# Mutational analysis of a minibinder against a DsrE family protein

The target is a DsrE family protein from Catalimonadaceae.

Target sequence: MKFVVLAILLTITFTVQAQMPDPQYPIVPDFGGIYAIPEAQKYPDTTLSYQVVVDVTQGVEKPDQLNPSLNNIARMLNLHGISGIKKEQLEVVAVIHASATPVVLADETYQQAFGCNNPNNELIRALSEAGVSLFVCGQSLLARNYYDYPLHPDITISISALTVLTEYQRKGYALLKF

Starting binder sequence: SDEDLSWDERLRLAQEEFDAVSAFMPDLFEALREAEERGDISSEEAEAIRDEAFALYREADKMLEPFDQ

Backbone model:
């Protein structure tokens, strides 16, 4: 009887430690899951508008992996949303270049290049529907011979990542890089 | 080292390396899928070869980094 009680107590402690709250998605559905923090004492000012330009360069280890920098844009939107910031108060621009460039390829092109469907397809659509402006660097497309291939329809080609970054910072957008 | 090369020449050499790696990957993946279907290789063997091919892609992609602006 004493060993059964000890085994039950050990099982209870393991199950309690493994429990996590469900993630929330206040602005971008299905992507960028975040958690409420009841102990938090610092929240963003809900009367402000937030203007952000995101420099997206990170690649992935395997071609079927969701891009972590794009997912973090969704997390950023959702973190503001759970804090009482409305979607209309967020003006987010992302420019995709460097090792992140393949995320912009249409599914057929991505499958031909890497042997799998583009895992970022629905994430890009969800970010666009949430109001994110998504640019790809034309220099990065040219360097990879991607300029003749179909892109995801919610991606806009810019002449350069540099010009997106300078323009939006000149407009007062805060620069983030995940 | 060919450090005397112009910016355009360095870009062209980086593109040649990237193009070489990118050109064989579609045919390799098709051949691996067919060999796996025939039972000539296991799923684990096919995945290891795909991982190595993508590692070569990532190394070639790094050569483009100075031109990714």
């Amino acid at each position: 009887m004493k060993f059964v009680v000890l085994a039950i107590l050990l099982t209870i402690t393991f199950t309690v430690q493994a429990q996590m709250p469900d993630p929330q998605y206040p602005i971008v559905p299905d992507f960028g899951g975040i958690y409420a923090i009841p102990e938090a004492q610092k929240y963003p000012d809900t009367t402000l508008s937030y203007q952000v330009v995101v420099d997206v360069t990170q690649g992935v280890e395997k071609p079927d992996q969701l891009n972590p920098s794009l997912n973090n844009i969704a997390r950023m939107l959702n973190l503001h949303g759970i804090s009482g910031i409305k979607k209309e108060q967020l003006e987010v621009v992302a420019v995709i270049h460097a090792s992140a460039t393949p995320v912009v390829l249409a599914d057929e092109t991505y499958q031909q290049a890497f042997g799998c469907n583009n895992p970022n397809n629905e994430l890009i659509r969800a970010l666009s529907e949430a109001g994110v402006s998504l640019f790809v660097c034309g220099q990065s497309l040219l360097a990879r011979n991607y300029y003749d291939y179909p892109l995801h329809p919610d991606i806009t080609i810019s002449i350069s990542a540099l010009t997106v970054l300078t323009e939006y910072q000149r407009k007062g957008y805060a620069l983030l890089k995940f | 080292s060919d450090e005397d090369l112009s910016w355009d020449e360095r870009l062209r050499l980086a593109q040649e390396e990237f193009d070489a790696v990118s050109a064989f990957m579609p045919d390799l993946f098709e051949a691996l899928r067919e060999a796996e279907e025939r039972g000539d290789i296991s799923s684990e063997e096919a995945e290891a070869i795909r991982d190595e091919a993508f590692a070569l892609y990532r190394e070639a992609d790094k050569m483009l980094e100075p031109f990714d602006q």

None of these binders has been made or assayed, and all structures and binding effects are computed predictions.

## R58→K and D68→S

The starting design is the first reference. Its R58, in helix 2, forms a salt bridge and a backbone contact with target E61. Its D68, in the terminal loop, touches target H97, A98 and S140 and forms a salt bridge with R144. Our model estimates that the two mutations leave binding essentially unchanged, so the reference stands. K58 keeps its salt bridge and S68 hydrogen-bonds to S140 and R144, suggesting that a neutral polar group suffices at 68.

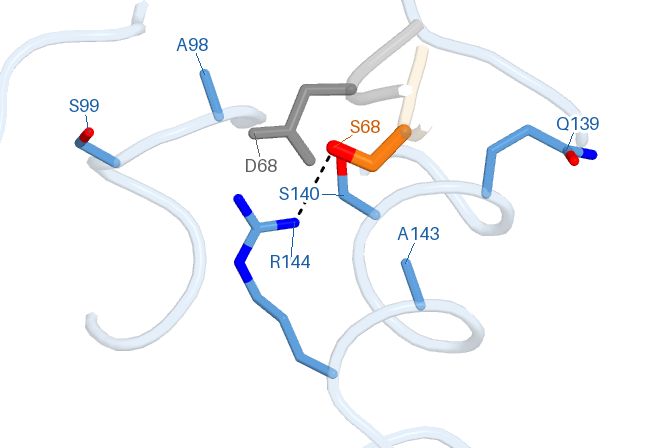
D68→S beside target A98, S140 and R144, with the old side chain gray, the new one orange and target residues blue. These views use one predicted model apiece and draw its polar contacts as dashes; the text goes by what most predictions agree on, which may be fewer bonds.

## Y57→F and D68→N

Binder Y57, in helix 2, rests on target F114 and hydrogen-bonds to Y146, while D68 pairs with target R144. The substitutions are predicted to be neutral for affinity. F57 contacts target P102 and F114, and N68 hydrogen-bonds to R144. Neither the hydroxyl nor the charge appears essential.

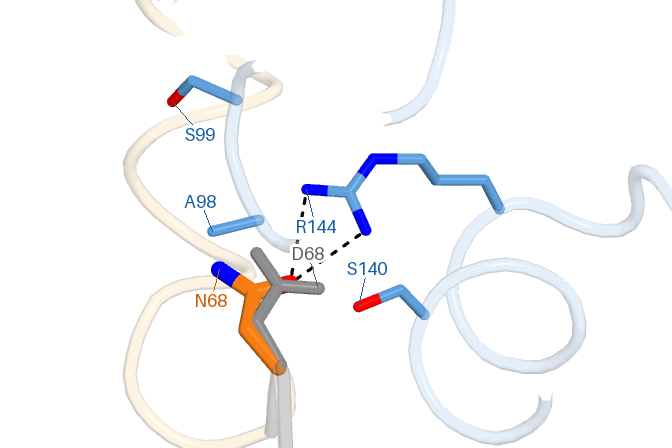
D68→N with target A98, S99, S140 and R144.

## F54→K and D68→N

Binder F54, in helix 2, lies against target V60, E61, K62, P63 and F114, and D68 again starts from its salt bridge. When both mutations enter the reference, predicted binding declines sharply. The model cannot place this variant reliably, so its contacts are unknown. Since N68 was tolerated before, the likelier cause is a charged lysine on a largely nonpolar patch.

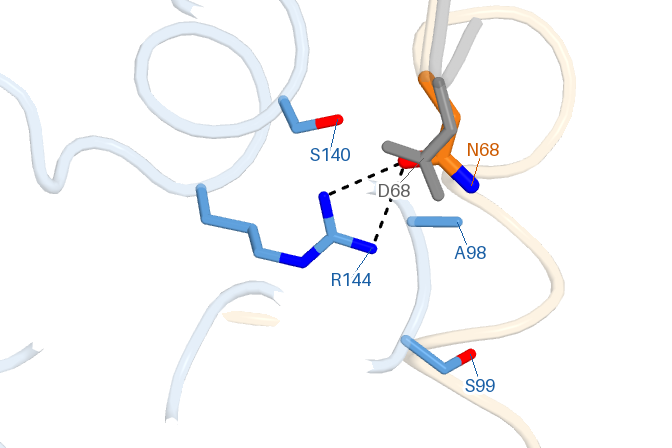
The D68→N site with target A98, S140 and R144.

## L64→Y and Q69→Y

Binder L64, in helix 2, touches target A143 and R144. The terminal Q69 touches target L162 and forms backbone hydrogen bonds with S160 and A161. Our model estimates little change in binding. Y64 adds a hydrogen bond to the A143 backbone while Y69 loses the one to A161, so gain and loss may cancel.

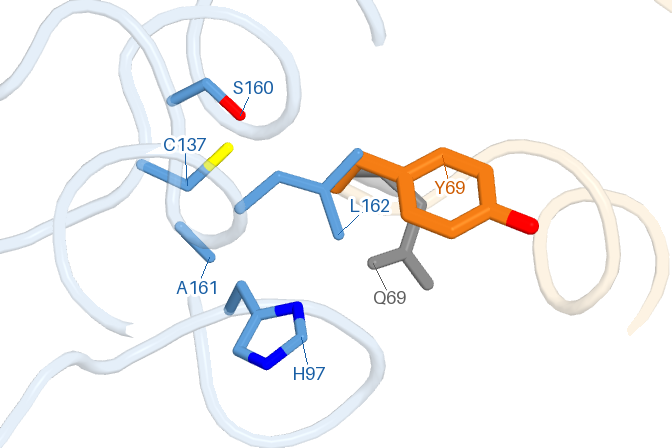
Q69→Y with target H97, S160, A161 and L162.

## P26→T and F54→Q

Binder P26, in helix 1, touches target Q112, and F54 covers the patch around target P63 and F114. This pair is predicted to be neutral for affinity. T26 hydrogen-bonds to the Q112 backbone, while Q54 retains only P63. The contacts do not explain why losing the ring costs so little, though an uncharged replacement may be less disruptive than lysine, or T26 may compensate.

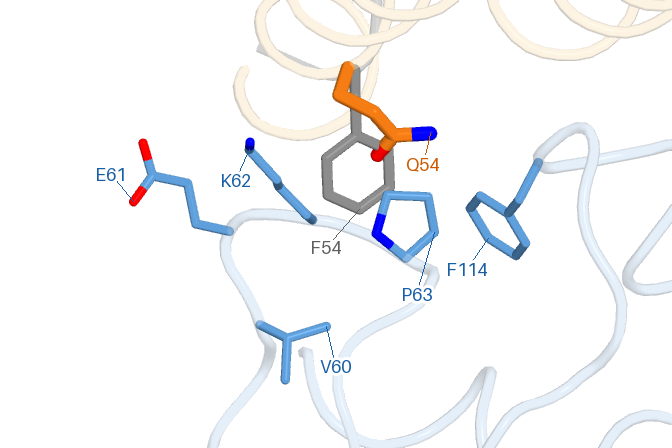
F54→Q with target V60, E61, K62, P63 and F114.

## L11→Y and Q69→H

Binder L11, in helix 1, has no lasting contact with the target, whereas Q69 meets target S160, A161 and L162. With both mutations introduced, predicted binding improves, and this variant becomes the reference. Y11 reaches target A143, and H69 stacks against and hydrogen-bonds to target H97 while keeping S160 and L162. Both rings plausibly extend the interface, but their contributions cannot be separated.

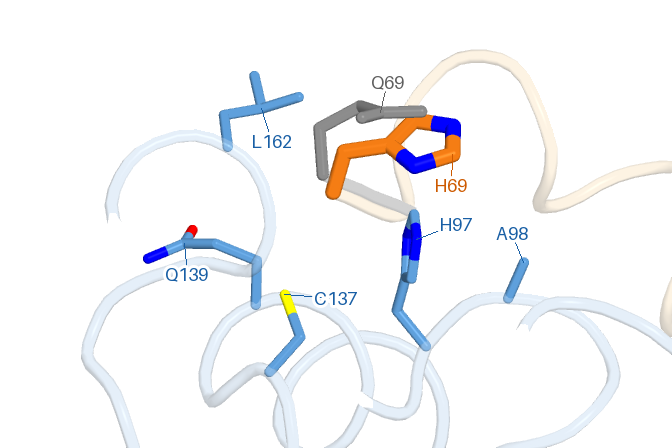
Q69→H with target H97, A98 and L162.

## F29→L and D51→Q

Binder F29, in helix 1, rests on target F114 and G115, and D51, in helix 2, forms a salt bridge with target K62. Our model estimates that binding stays about the same. L29 still meets F114, but Q51 only grazes K62. A smaller hydrophobic residue seems adequate at 29, and the salt bridge dispensable.

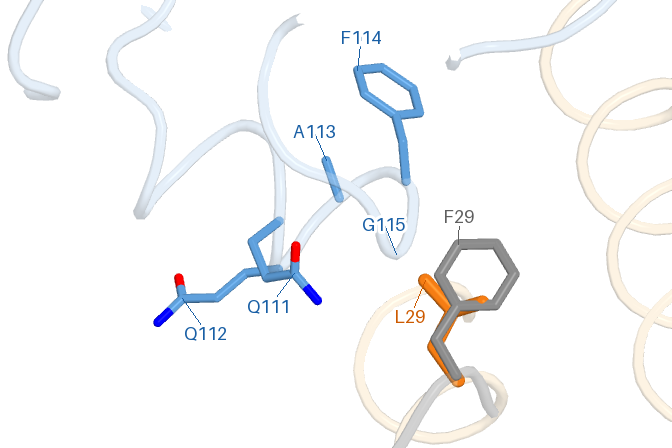
F29→L with target Q112, A113, F114 and G115.

## E47→R and F54→K

Binder E47, in helix 2, forms a salt bridge with target K62, beside the patch covered by F54. The substitutions are predicted to reduce affinity greatly. R47 makes no stable contact, K54 touches only target P63, and binder D51 also loses K62. Added positive charge near the target's lysine is a plausible cause, consistent with the earlier K54 variant.

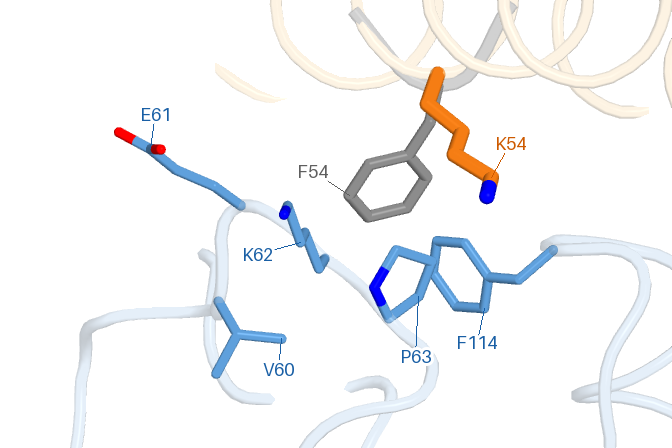
F54→K with target V60, E61, K62, P63 and F114.

## F18→Y and E47→D

Binder F18, in helix 1, lies against target R144, and E47 pairs with target K62. When these mutations are introduced, predicted binding holds steady. Y18 keeps R144 and hydrogen-bonds to target Y146, but binder Y57 loses its own bond to Y146, perhaps an even exchange. The shorter D47 falls out of contact.

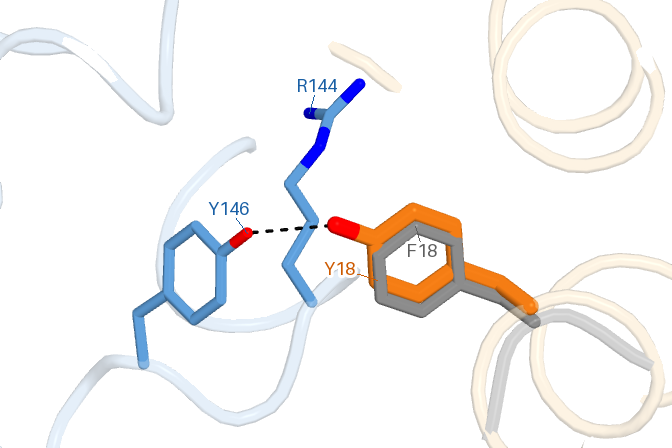
F18→Y with target R144 and Y146.

## Q15→K and D68→S

Binder Q15, in helix 1, hydrogen-bonds to the backbone of target L142, and D68 engages target A98, S140 and R144. Our model estimates no appreciable change in binding. K15 bonds instead to the A143 backbone and N145, apparently an equivalent arrangement, and S68 again keeps S140 and R144.

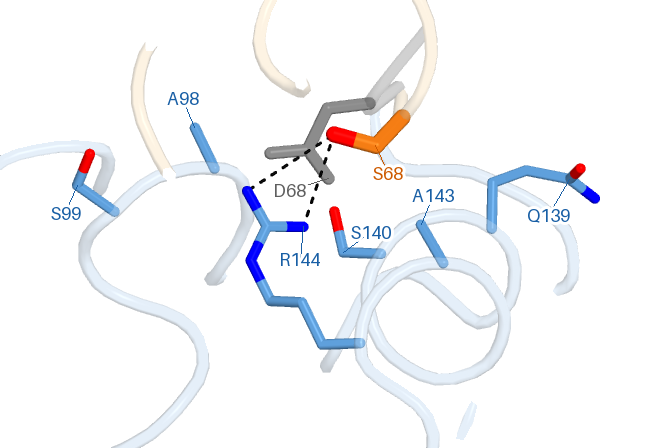
D68→S with target A98, S140, A143 and R144.

## Y11→W and Q15→N

Binder Y11 touches target A143, and Q15 bonds to the target's L142 backbone. The substitutions are expected to be neutral for affinity. W11 shifts onto L142, while N15 hydrogen-bonds to the A143 backbone and N145. The positions seem to trade partners without net gain.

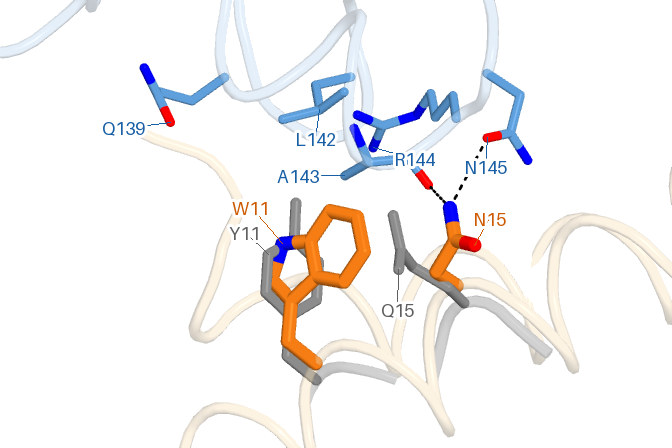
Y11→W and Q15→N with target L142, A143 and N145.

## Q15→R and L32→Y

Binder Q15 contacts the backbone of target L142, while L32, also in helix 1, makes no persistent contact. When both are replaced, predicted binding improves, and the variant becomes the reference. R15 keeps the L142 bond, lies along target A143 and hydrogen-bonds to N145, whereas Y32 merely brushes target G115. Elsewhere, binder R50 gains a salt bridge with target D64. Arginine's reach and multiple donors offer a plausible explanation, though neither mutation is tested alone.

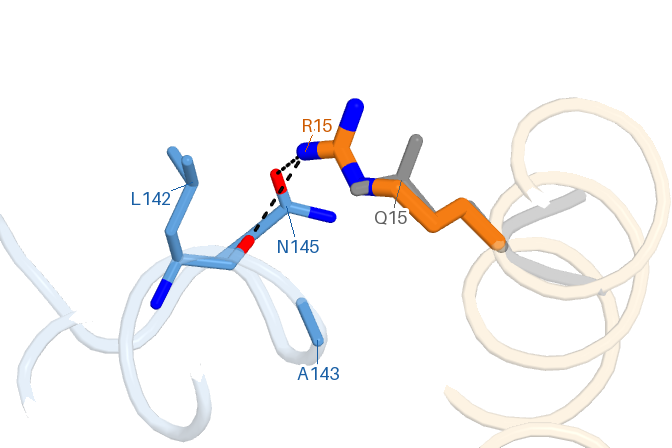
Q15→R with target L142, A143 and N145.

## D2→F and R58→Q

Binder D2, in the opening loop, does not engage the target, and R58 now simply leans on target E61. Our model estimates that binding is largely unaffected. F2 remains out of contact, and Q58 hydrogen-bonds to the backbone of target V60, suggesting that 58 needs no charge.

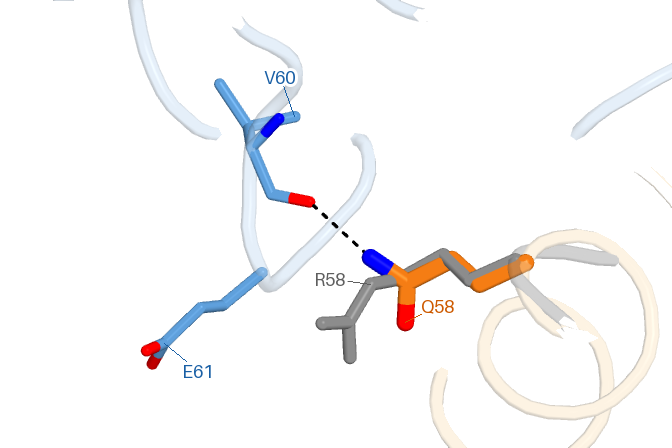
R58→Q with target V60 and E61.

## D19→L and Y57→W

Binder D19, in helix 1, hydrogen-bonds to target N145, and Y57 rests on target F114. These substitutions are predicted to leave affinity much as it is. W57 adds target P102, but L19 only skims R144 and N145, and binder R15 and D61 lose their bonds to target N145 and S99. Extra nonpolar contact may offset these losses.

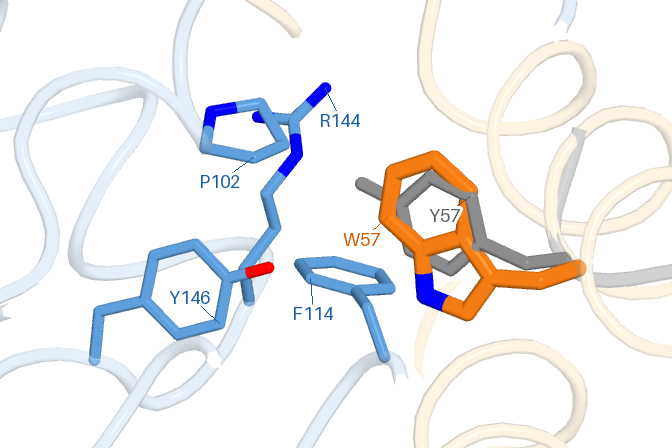
Y57→W with target P102, F114, R144 and Y146.

## R58→Q and D68→S

Binder R58 touches target E61, and D68 contacts target H97, A98, S140 and R144. With both charges removed from the reference, predicted binding holds steady. Q58 bonds to the target's V60 backbone and S68 to S140 and R144, so neutral hydrogen bonds again appear sufficient.

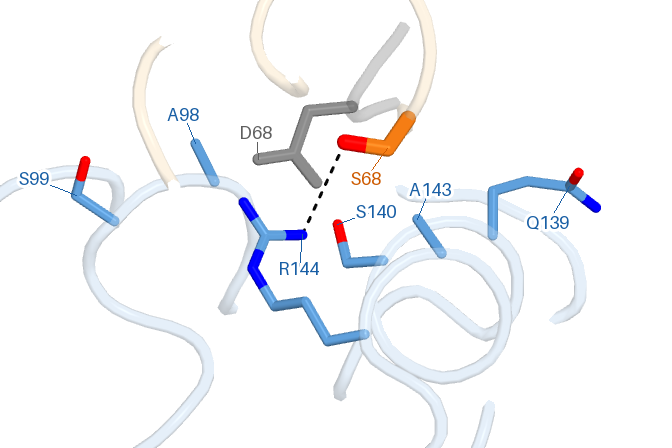
D68→S with target S99, Q139, S140 and R144.

## F54→W and L64→Y

Binder F54 spans target V60 to P63 and F114, and L64 touches target A143 and R144. Our model estimates that the mutations greatly diminish binding. W54 keeps most of the patch and hydrogen-bonds to the V60 and E61 backbones, while Y64 bonds to the A143 backbone but leaves R144. Binder Y11 loses target A143, and R15 its bond to L142. The larger rings may shift the binder, or Y64, tolerated before Y11 and R15 were present, may crowd them. W54 therefore cannot be singled out.

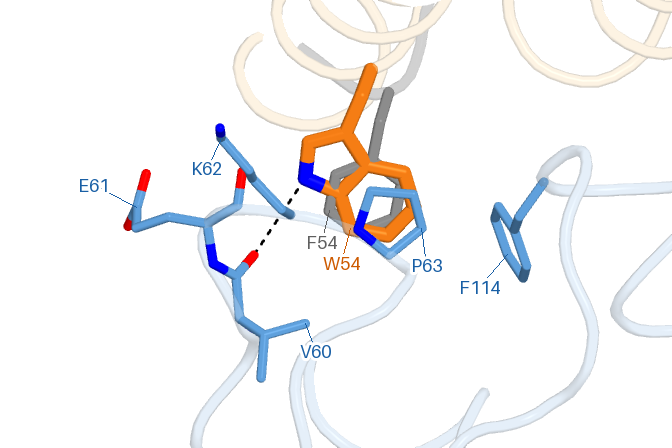
F54→W with target V60, E61, K62, P63 and F114.

## D19→L and D68→S

Binder D19 hydrogen-bonds to target N145, and D68 pairs with target R144. The substitutions are predicted to be neutral for affinity. L19 lies against N145, binder R15 exchanges N145 for the target's A143 backbone, and S68 keeps S140 and R144. These polar contacts seem to rearrange at little cost.

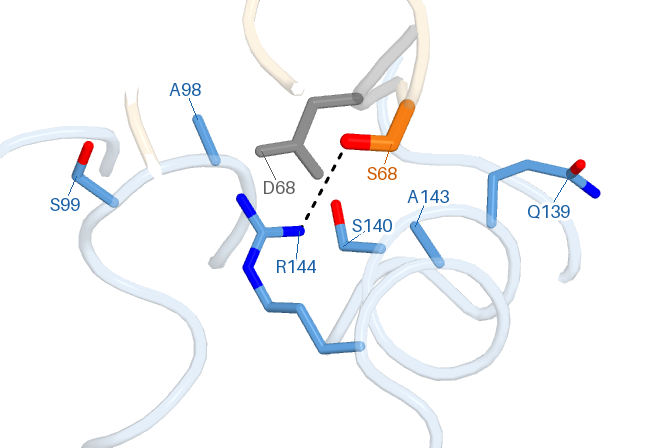
D68→S with target A98, S99, S140 and R144.

## The final design and the target's preferences

The best design carries L11→Y, Q15→R, L32→Y and Q69→H. It is predicted to bind far better than the starting design, with a confidently modelled interface.

Final binder sequence: SDEDLSWDERYRLAREEFDAVSAFMPDLFEAYREAEERGDISSEEAEAIRDEAFALYREADKMLEPFDH

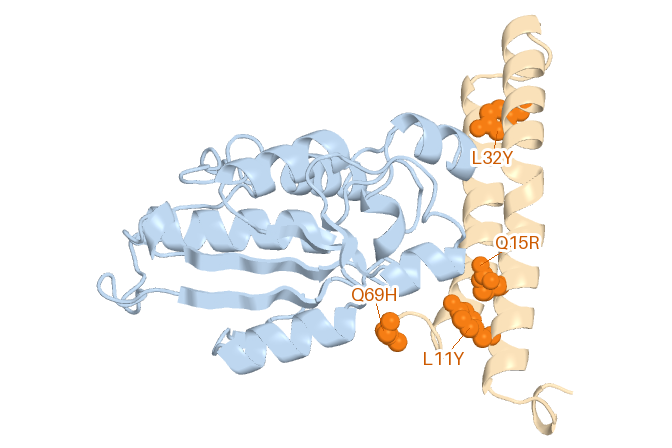
The final complex, with the target pale blue, the binder pale orange and side chains that differ from the start as orange spheres.

The predictions favor a binder that covers the target's nonpolar patch around P63 and F114, with phenylalanine at 54, an aromatic ring at 57 and a hydrophobic residue at 29. Along target L142 to N145, they favor a ring at binder position 11 and arginine at 15, supported by F18 and L64. They also favor histidine at 69, against target H97 and L162. The gains at 11, 15 and 69 all come from paired mutations, so individual credit remains uncertain.

Binder D61 pairs with target R144 and is never varied. Position 68 accepts aspartate, asparagine or serine, and the charges at 19, 51 and 58 appear optional. The predictions argue against lysine at 54, although glutamine is tolerated there alongside T26, and against enlarging 54 and 64 together.